A leucine on a long loop is the most distinctive residue of this site on bacterial large ribosomal subunit protein bL21, and the light chain of the starting antibody Fv gathers around it. Structures and changes in binding alike are computed here, not measured.

The target sequence is: MYAVIKTGGKQYRVQEGDTLRVEKLDGNVGDEITISEVLMIGGETPKVGLPFVESASVVARIVEHGRGRKVISFKKRPRGWKKIRGHRQPYTALKIEKIVG

The starting Fv is: VH: DVQLQESGPSLVKPSQTLSLTCSVTGDSIEGGFWSWIRKFPGNRLEYMGFVLDDEIPYYNPSLKSRISITRDTSKNQYYLDLNSVTTEDTATYYCANIQTAYWGQGTLVTVSA VL: DIVLTQSPATLSVTPGNSVSLSCRASQSVGSYLHWYQQKSHESPRLLIKYASKLESGIPSRFSGSGSGTDFTLSINSVETEDFGMYFCQQQESAPFTFGGGTKLEIK

Co-folded model of the target and the binder:
Amino acid sequence: MYAVIKTGGKQYRVQEGDTLRVEKLDGNVGDEITISEVLMIGGETPKVGLPFVESASVVARIVEHGRGRKVISFKKRPRGWKKIRGHRQPYTALKIEKIVG
Amino acid sequence: DVQLQESGPSLVKPSQTLSLTCSVTGDSIEGGFWSWIRKFPGNRLEYMGFVLDDEIPYYNPSLKSRISITRDTSKNQYYLDLNSVTTEDTATYYCANIQTAYWGQGTLVTVSA
Amino acid sequence: DIVLTQSPATLSVTPGNSVSLSCRASQSVGSYLHWYQQKSHESPRLLIKYASKLESGIPSRFSGSGSGTDFTLSINSVETEDFGMYFCQQQESAPFTFGGGTKLEIK
Repeated sequence: MYAVIKTGGKQYRVQEGDTLRVEKLDGNVGDEITISEVLMIGGETPKVGLPFVESASVVARIVEHGRGRKVISFKKRPRGWKKIRGHRQPYTALKIEKIVG
Repeated sequence: DVQLQESGPSLVKPSQTLSLTCSVTGDSIEGGFWSWIRKFPGNRLEYMGFVLDDEIPYYNPSLKSRISITRDTSKNQYYLDLNSVTTEDTATYYCANIQTAYWGQGTLVTVSA
Repeated sequence: DIVLTQSPATLSVTPGNSVSLSCRASQSVGSYLHWYQQKSHESPRLLIKYASKLESGIPSRFSGSGSGTDFTLSINSVETEDFGMYFCQQQESAPFTFGGGTKLEIK
């Protein structure tokens, strides 16, 4: 059994026991959160919401807040030079503890 | 403003493959549940399947040996291939997102010798 | 497969009167039943989701009720634009299925 959830404007396929990185969320490491925006409960006989599967939720725990790898931006100038700029994307790591479907 | 538009042949011979394209504007197909649904003469609707990503197509078991639903995110299009068609596959074919209830206008495909 | 049985197959009504359309499921779908309208040469249009929730932009003369296996779409004071086909649909258990439809026509 898996779920497709929506958080931070993005979709994620998850199973119980998964750890995934999502767009940064508020909260402290160790906090339990409930994700109610469940698009689908999957398996042999899927349920699909319109848009969300009502009464479905995913219980997760915040295990880390961090920043990803540097994302290097290149800019070409009319005179042929490139300008390199790096930045790191904030993320929250979640442990998926329970899928309530 | 989300729009779905079916395109492809209107006439297919028996035993051939029916191939249709759905072009989506106003939303990205990288998320969501992009489906094919057909309506037979006599108004019976059949859900054929969806594609979510390259790893999770879902196909109606009645079609699973004949159907393929794929996508090309660079073109924002998804596709139906239905193999070994017979006259019983004559229907109006819709692309749809069953999560948002957006449907294309439908395209009639006739299977005839 | 969950079979959705709609009755009657055809319903003739004088505009201004009220009607009810039935959809029965072969096994419980809870409240996860949706109603569509399809007029000639148009794609299906969602009216009611989750048995009773009116979709945005749909006139309030449409309403839905029921749970489990027995569901009703009601149209108060039918207008001429309401004639066409009505389908119930479930996404509770794949394969997702539609009812056979009720044709609403002028008496």

Binder residues carry H: or L: for the heavy or light chain and are numbered sequentially along each; target residues have no prefix. The leucine is Leu50, surrounded by L:His34, L:Leu46, L:Lys49 and L:Tyr50. CDR-L3 runs along Thr45 to Val48 of the same loop, while the heavy chain reaches the strand residues Val4, Gln11, Arg13, Leu39 and Met40.

We begin with L:Y32F and L:S93A, which together make for an essentially unchanged binder in the prediction. Without its hydroxyl, the CDR-L1 ring gives up a hydrogen bond to the Glu54 backbone and lies against Lys47 and Val53, perhaps an even trade. L:93 only grazes Thr45 and Pro46 as either residue. Neither substitution is kept.

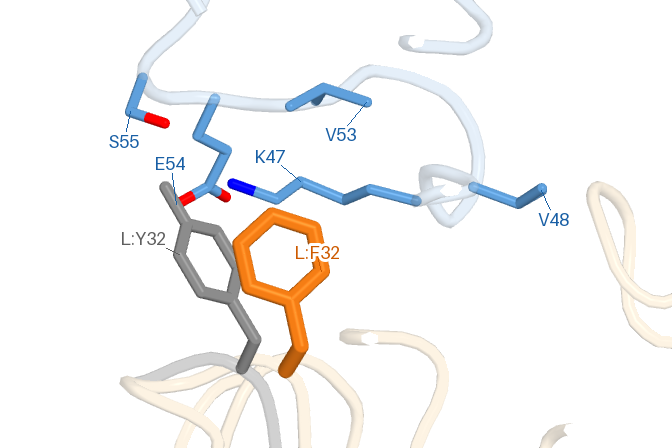
L:Y32F near Lys47, Val53 and Glu54, with the old side chain gray, the new one orange and target residues blue. Throughout, dashed lines are the polar contacts of just the one model drawn; the text follows the consensus of the predictions, so the two can differ.

The L:E92S variant is predicted to bind about as well as the start. Serine cannot maintain this CDR-L3 position's salt bridge to Lys47, and L:Tyr32 loses its bond to Glu54, while L:Gln91 gains one to the Gly49 backbone. The charge pair seems dispensable, but the glutamate stays.

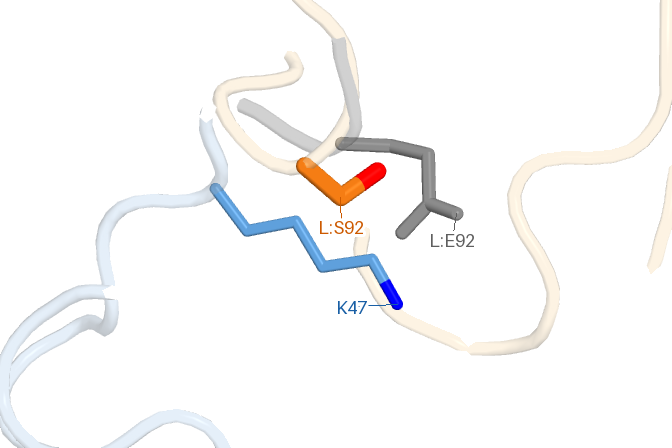
L:E92S beside Lys47.

With H:L52Y and L:Y50H applied, predicted binding is enhanced. In CDR-H2, the leucine hardly reaches Val4 and Gln11, whereas tyrosine packs on the first and hydrogen-bonds to the second. In CDR-L2, histidine still rests against Leu50 and Glu54, exchanging backbone bonds at Leu50 and Phe52 for a bond to Glu54. The fuller contact at H:52 is an appealing explanation, though the credit cannot be divided. The pair becomes the running best.

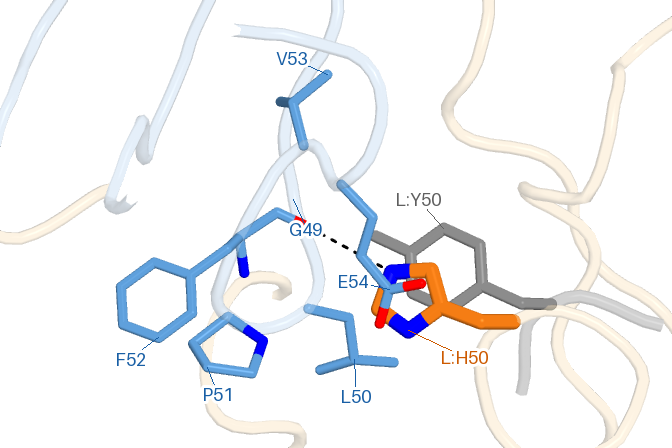
L:Y50H alongside Leu50, Phe52 and Glu54.

Per the model, H:Y58M moves binding downward from the running best. Methionine meets Pro46 as the tyrosine does, so the local contact explains little. Nearby in CDR-H2, H:Ile56 comes away from Tyr2 and Arg13, and L:Tyr32 loses its Glu54 bond, suggesting a wider shift. The substitution is dropped.

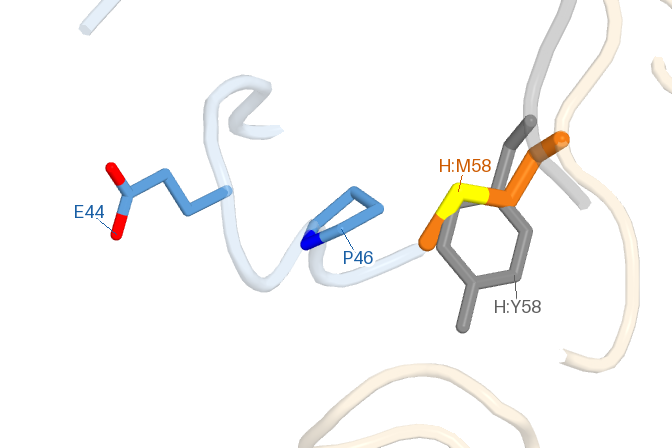
H:Y58M near Glu44 and Pro46.

Introduced into the running best, L:E92D produces no net change in predicted binding. The shorter acid still pairs with Lys47, although it no longer packs against it. The glutamate is retained.

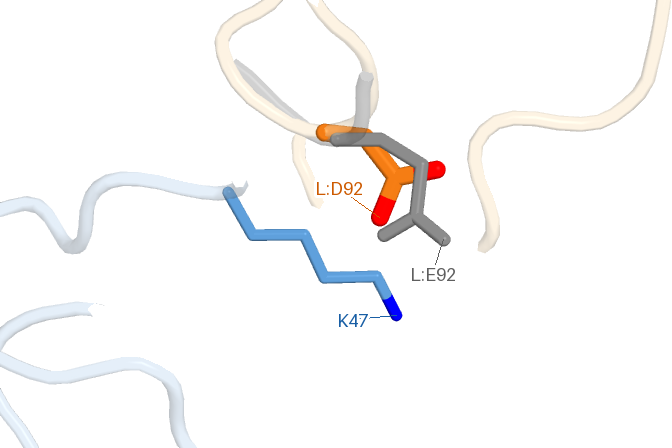
L:E92D beside Lys47.

Against the target, H:E55D with H:Q99N makes for a better binder in the model. Each side chain loses a methylene. H:Asp55 preserves the salt bridge to Arg13. In CDR-H3, the glutamine leans on Leu39 and Pro51, whereas asparagine stays on Pro51 and hydrogen-bonds to the backbone of Gly49 and Pro51. A loop leaves main-chain groups free for such an amide, which plausibly helps, though the two substitutions are not tested apart. Both enter the running best.

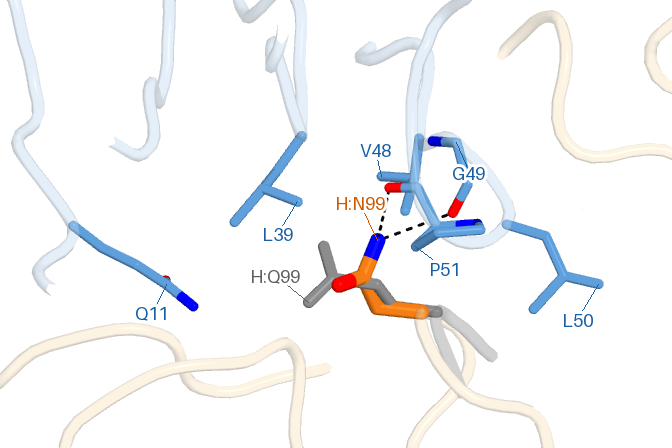
H:Q99N among Leu39, Gly49 and Pro51.

The variant with H:I98L and H:N99Q is predicted to bind worse. Isoleucine sits on Val48, but the differently branched leucine only brushes Gly49 and Leu50. The restored glutamine abandons Gly49 and Pro51 for Val48 and the Leu39 backbone. H:Phe33 also loses Leu39, and H:Asp55 loses Arg13. CDR-H3 appears sensitive to small changes in shape, and the pair is discarded.

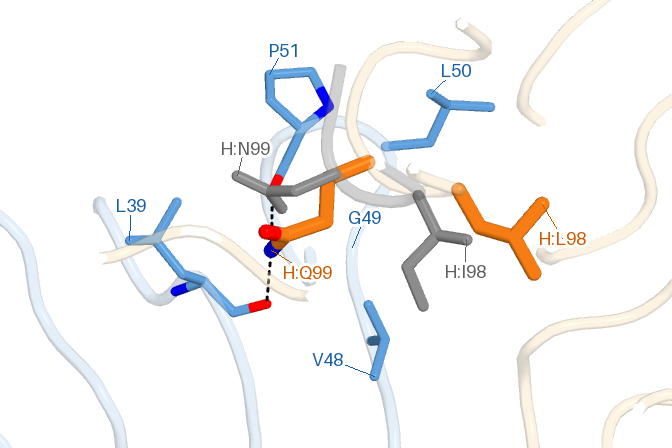
H:I98L and H:N99Q near Leu39, Val48, Gly49 and Pro51.

With H:N99F and L:F96V applied, predicted binding is greatly reduced. The model cannot place the Fv with any confidence, so there are no new contacts to read. Phenylalanine cannot make the asparagine's side-chain hydrogen bonds, and valine is much smaller than the CDR-L3 ring that covers Pro46 and Val48. Either or both could be responsible, and neither is kept.

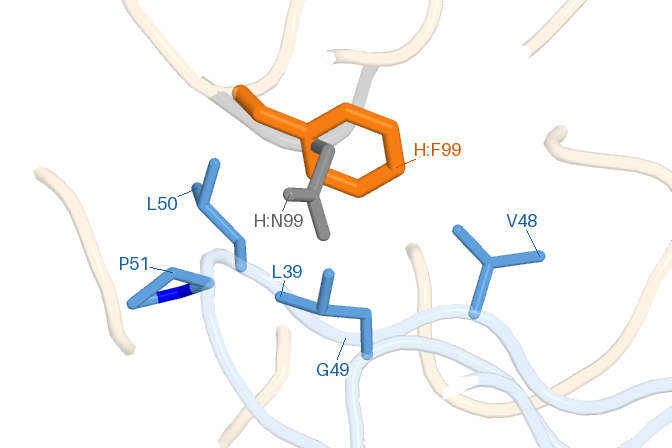
H:N99F with Gly49, Leu50 and Pro51.

After L:K49E and L:S93N, computed binding moves downward. The framework lysine lies against Leu50, while its replacement puts a negative charge near Glu54, where repulsion is likely. At L:93, serine hydrogen-bonds to Thr45 in the running best, but asparagine merely skims Pro46. L:Tyr32 also loses Lys47, Val53 and Glu54. The running best stands.

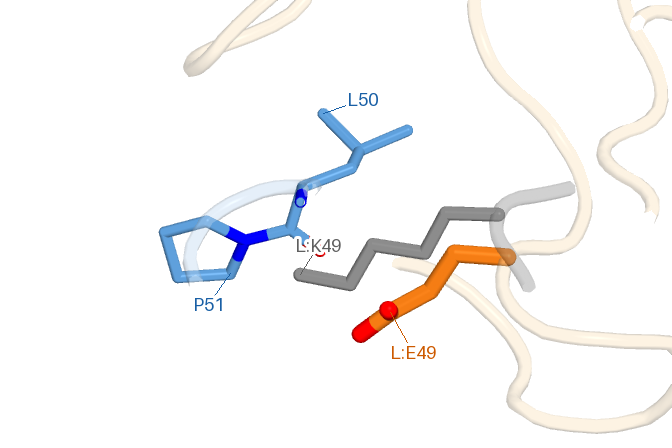
L:K49E next to Leu50 and Pro51.

Introducing L:E92Y yields neither a clear gain nor a clear loss in the prediction. The ring packs on Lys47 in place of the salt bridge, and L:Tyr32 loses its own contact with that lysine. With serine, aspartate and tyrosine all tolerated, L:92 looks permissive. It remains glutamate.

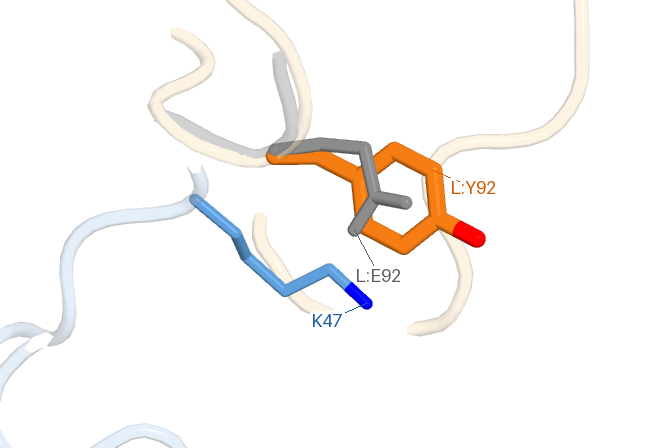
L:E92Y against Lys47.

Together, H:Y52H and L:H50V make for a weaker predicted binder. H:His52 keeps the Val4 contact and the Gln11 hydrogen bond, but no longer packs on Gln11. L:Val50 cannot supply the histidine's bond to the Leu50 backbone and scarcely reaches Leu50 or Glu54. The salt bridges from H:Asp53 and H:Asp55 to Arg13 also disappear. Both smaller side chains may fill their places less well, and both are set aside.

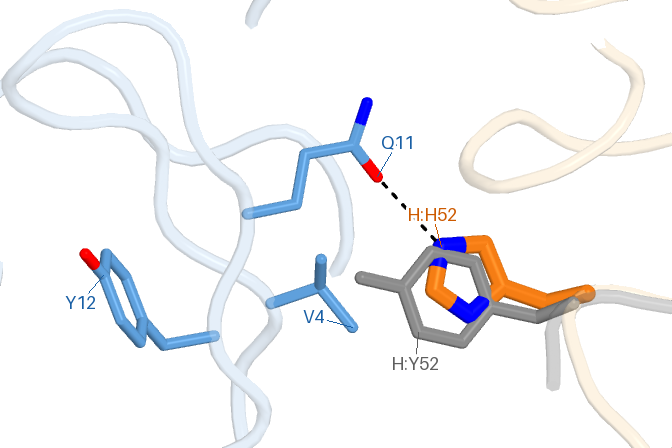
H:Y52H near Val4, Gln11 and Tyr12.

The H:A101G variant is expected to bind about equally. Removing this CDR-H3 methyl group leaves only a faint touch on Leu50, while L:His50 gains a bond to the Phe52 backbone. Leu50 may have enough cover from the light chain already. Alanine stays.

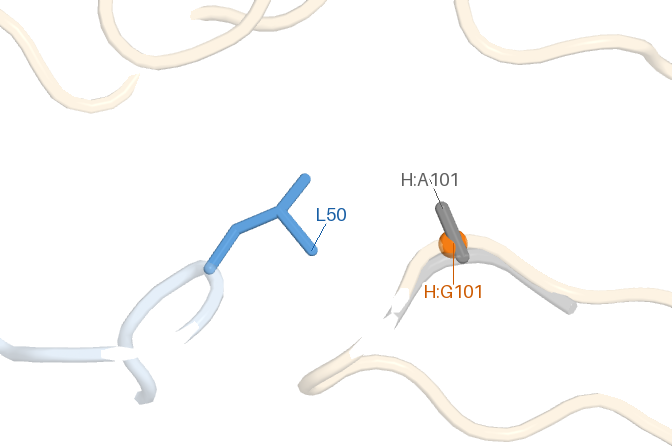
H:A101G beside Leu50.

With H:D53W and L:E92D applied, predicted binding is roughly maintained. Tryptophan replaces a salt bridge to Arg13 with packing on Tyr12 and Arg13, and H:Asp54 takes over the charge pairing as H:Asp55 lets go. L:Asp92 again pairs with Lys47. The acidic CDR-H2 seems able to serve the arginine in several ways. Neither substitution is carried forward.

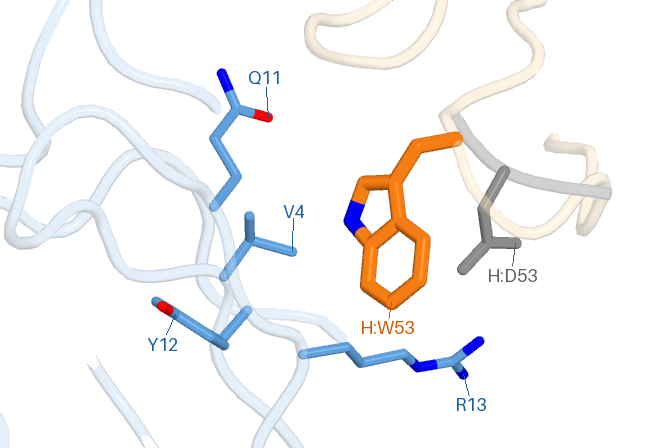
H:D53W near Tyr12 and Arg13.

Per the model, L:F96L lowers binding relative to the running best. Phenylalanine spans Pro46 and Val48, whereas leucine loses the proline and only just reaches the valine. Since this substitution comes alone, it suggests that the broad ring matters, consistent with the earlier pair containing L:F96V. Phenylalanine is retained.

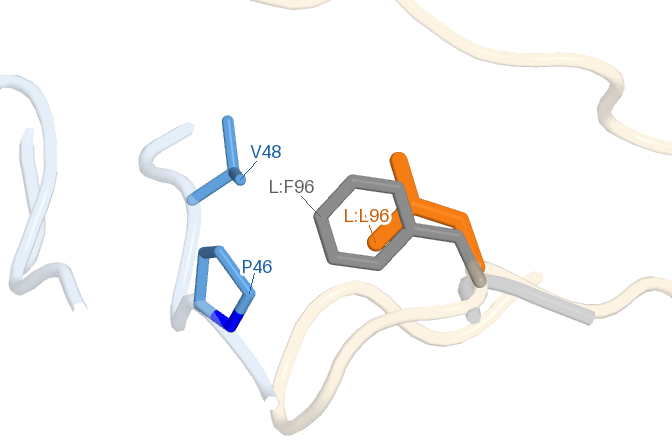
L:F96L facing Pro46 and Val48.

Introduced into the running best, H:Y58D produces a gain in predicted binding. Aspartate contacts Pro46, as tyrosine and methionine do, and makes no salt bridge, so its own contacts do not explain the result. H:Phe50 now packs on Pro46 and Val48, and H:Gly31 regains a backbone hydrogen bond to Gln11. The shorter side chain may let the heavy chain settle differently. The substitution is kept.

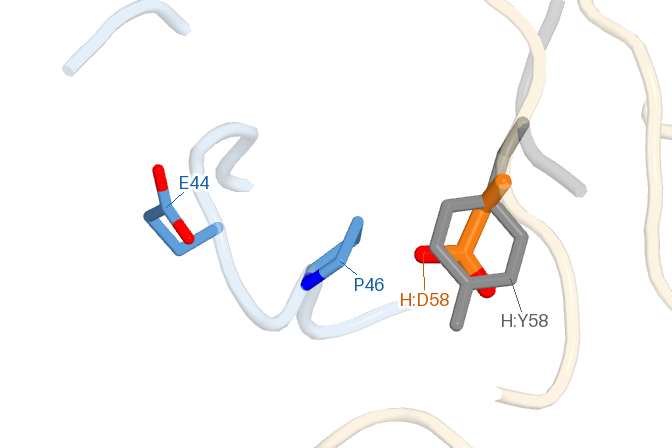
H:Y58D near Glu44 and Pro46.

This design is the overall best, carrying H:L52Y, H:E55D, H:Y58D, H:Q99N and L:Y50H. It is predicted to bind far better than the start, with a confidently modelled interface.

Its sequence is: VH: DVQLQESGPSLVKPSQTLSLTCSVTGDSIEGGFWSWIRKFPGNRLEYMGFVYDDDIPDYNPSLKSRISITRDTSKNQYYLDLNSVTTEDTATYYCANINTAYWGQGTLVTVSA VL: DIVLTQSPATLSVTPGNSVSLSCRASQSVGSYLHWYQQKSHESPRLLIKHASKLESGIPSRFSGSGSGTDFTLSINSVETEDFGMYFCQQQESAPFTFGGGTKLEIK

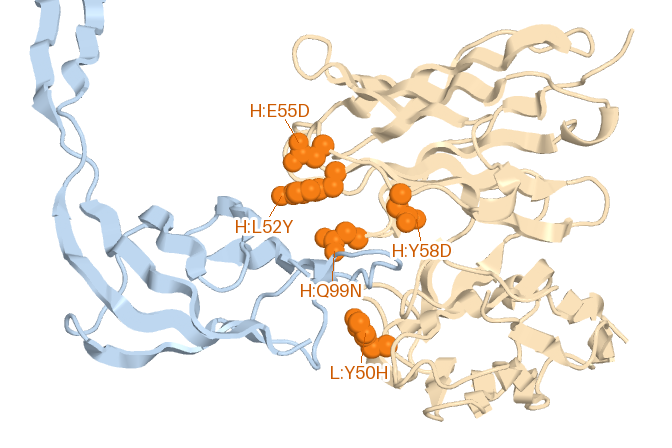
The final complex, with the target pale blue, the binder pale orange and side chains that differ from the start as orange spheres.

The predictions favor a binder that covers the loop's hydrophobic side chains and hydrogen-bonds to its backbone. Pro46 and Val48 take the aromatic rings of L:Phe96 and H:Phe50, with H:Ile98 also on Val48, while H:Phe33 extends the cover to Val4, Leu39 and Met40. Leu50 stays enclosed by the light chain. L:Gln91, L:Ala94, L:Tyr32 and L:His50 engage the loop's main chain, as does a short amide at H:99. On the strands, the favored arrangement is tyrosine at H:52 against Val4 and Gln11, with CDR-H2 acids facing Arg13. Aspartate is preferred at H:58, while L:92 accepts varied chemistry and H:101 can lose its methyl.

The predictions argue against a smaller aliphatic residue at L:96 and methionine at H:58. Less certainly, since these changes come in pairs, they also disfavor an acid at L:49 near Glu54, a larger residue at H:99, leucine at H:98, and smaller side chains at H:52 and L:50.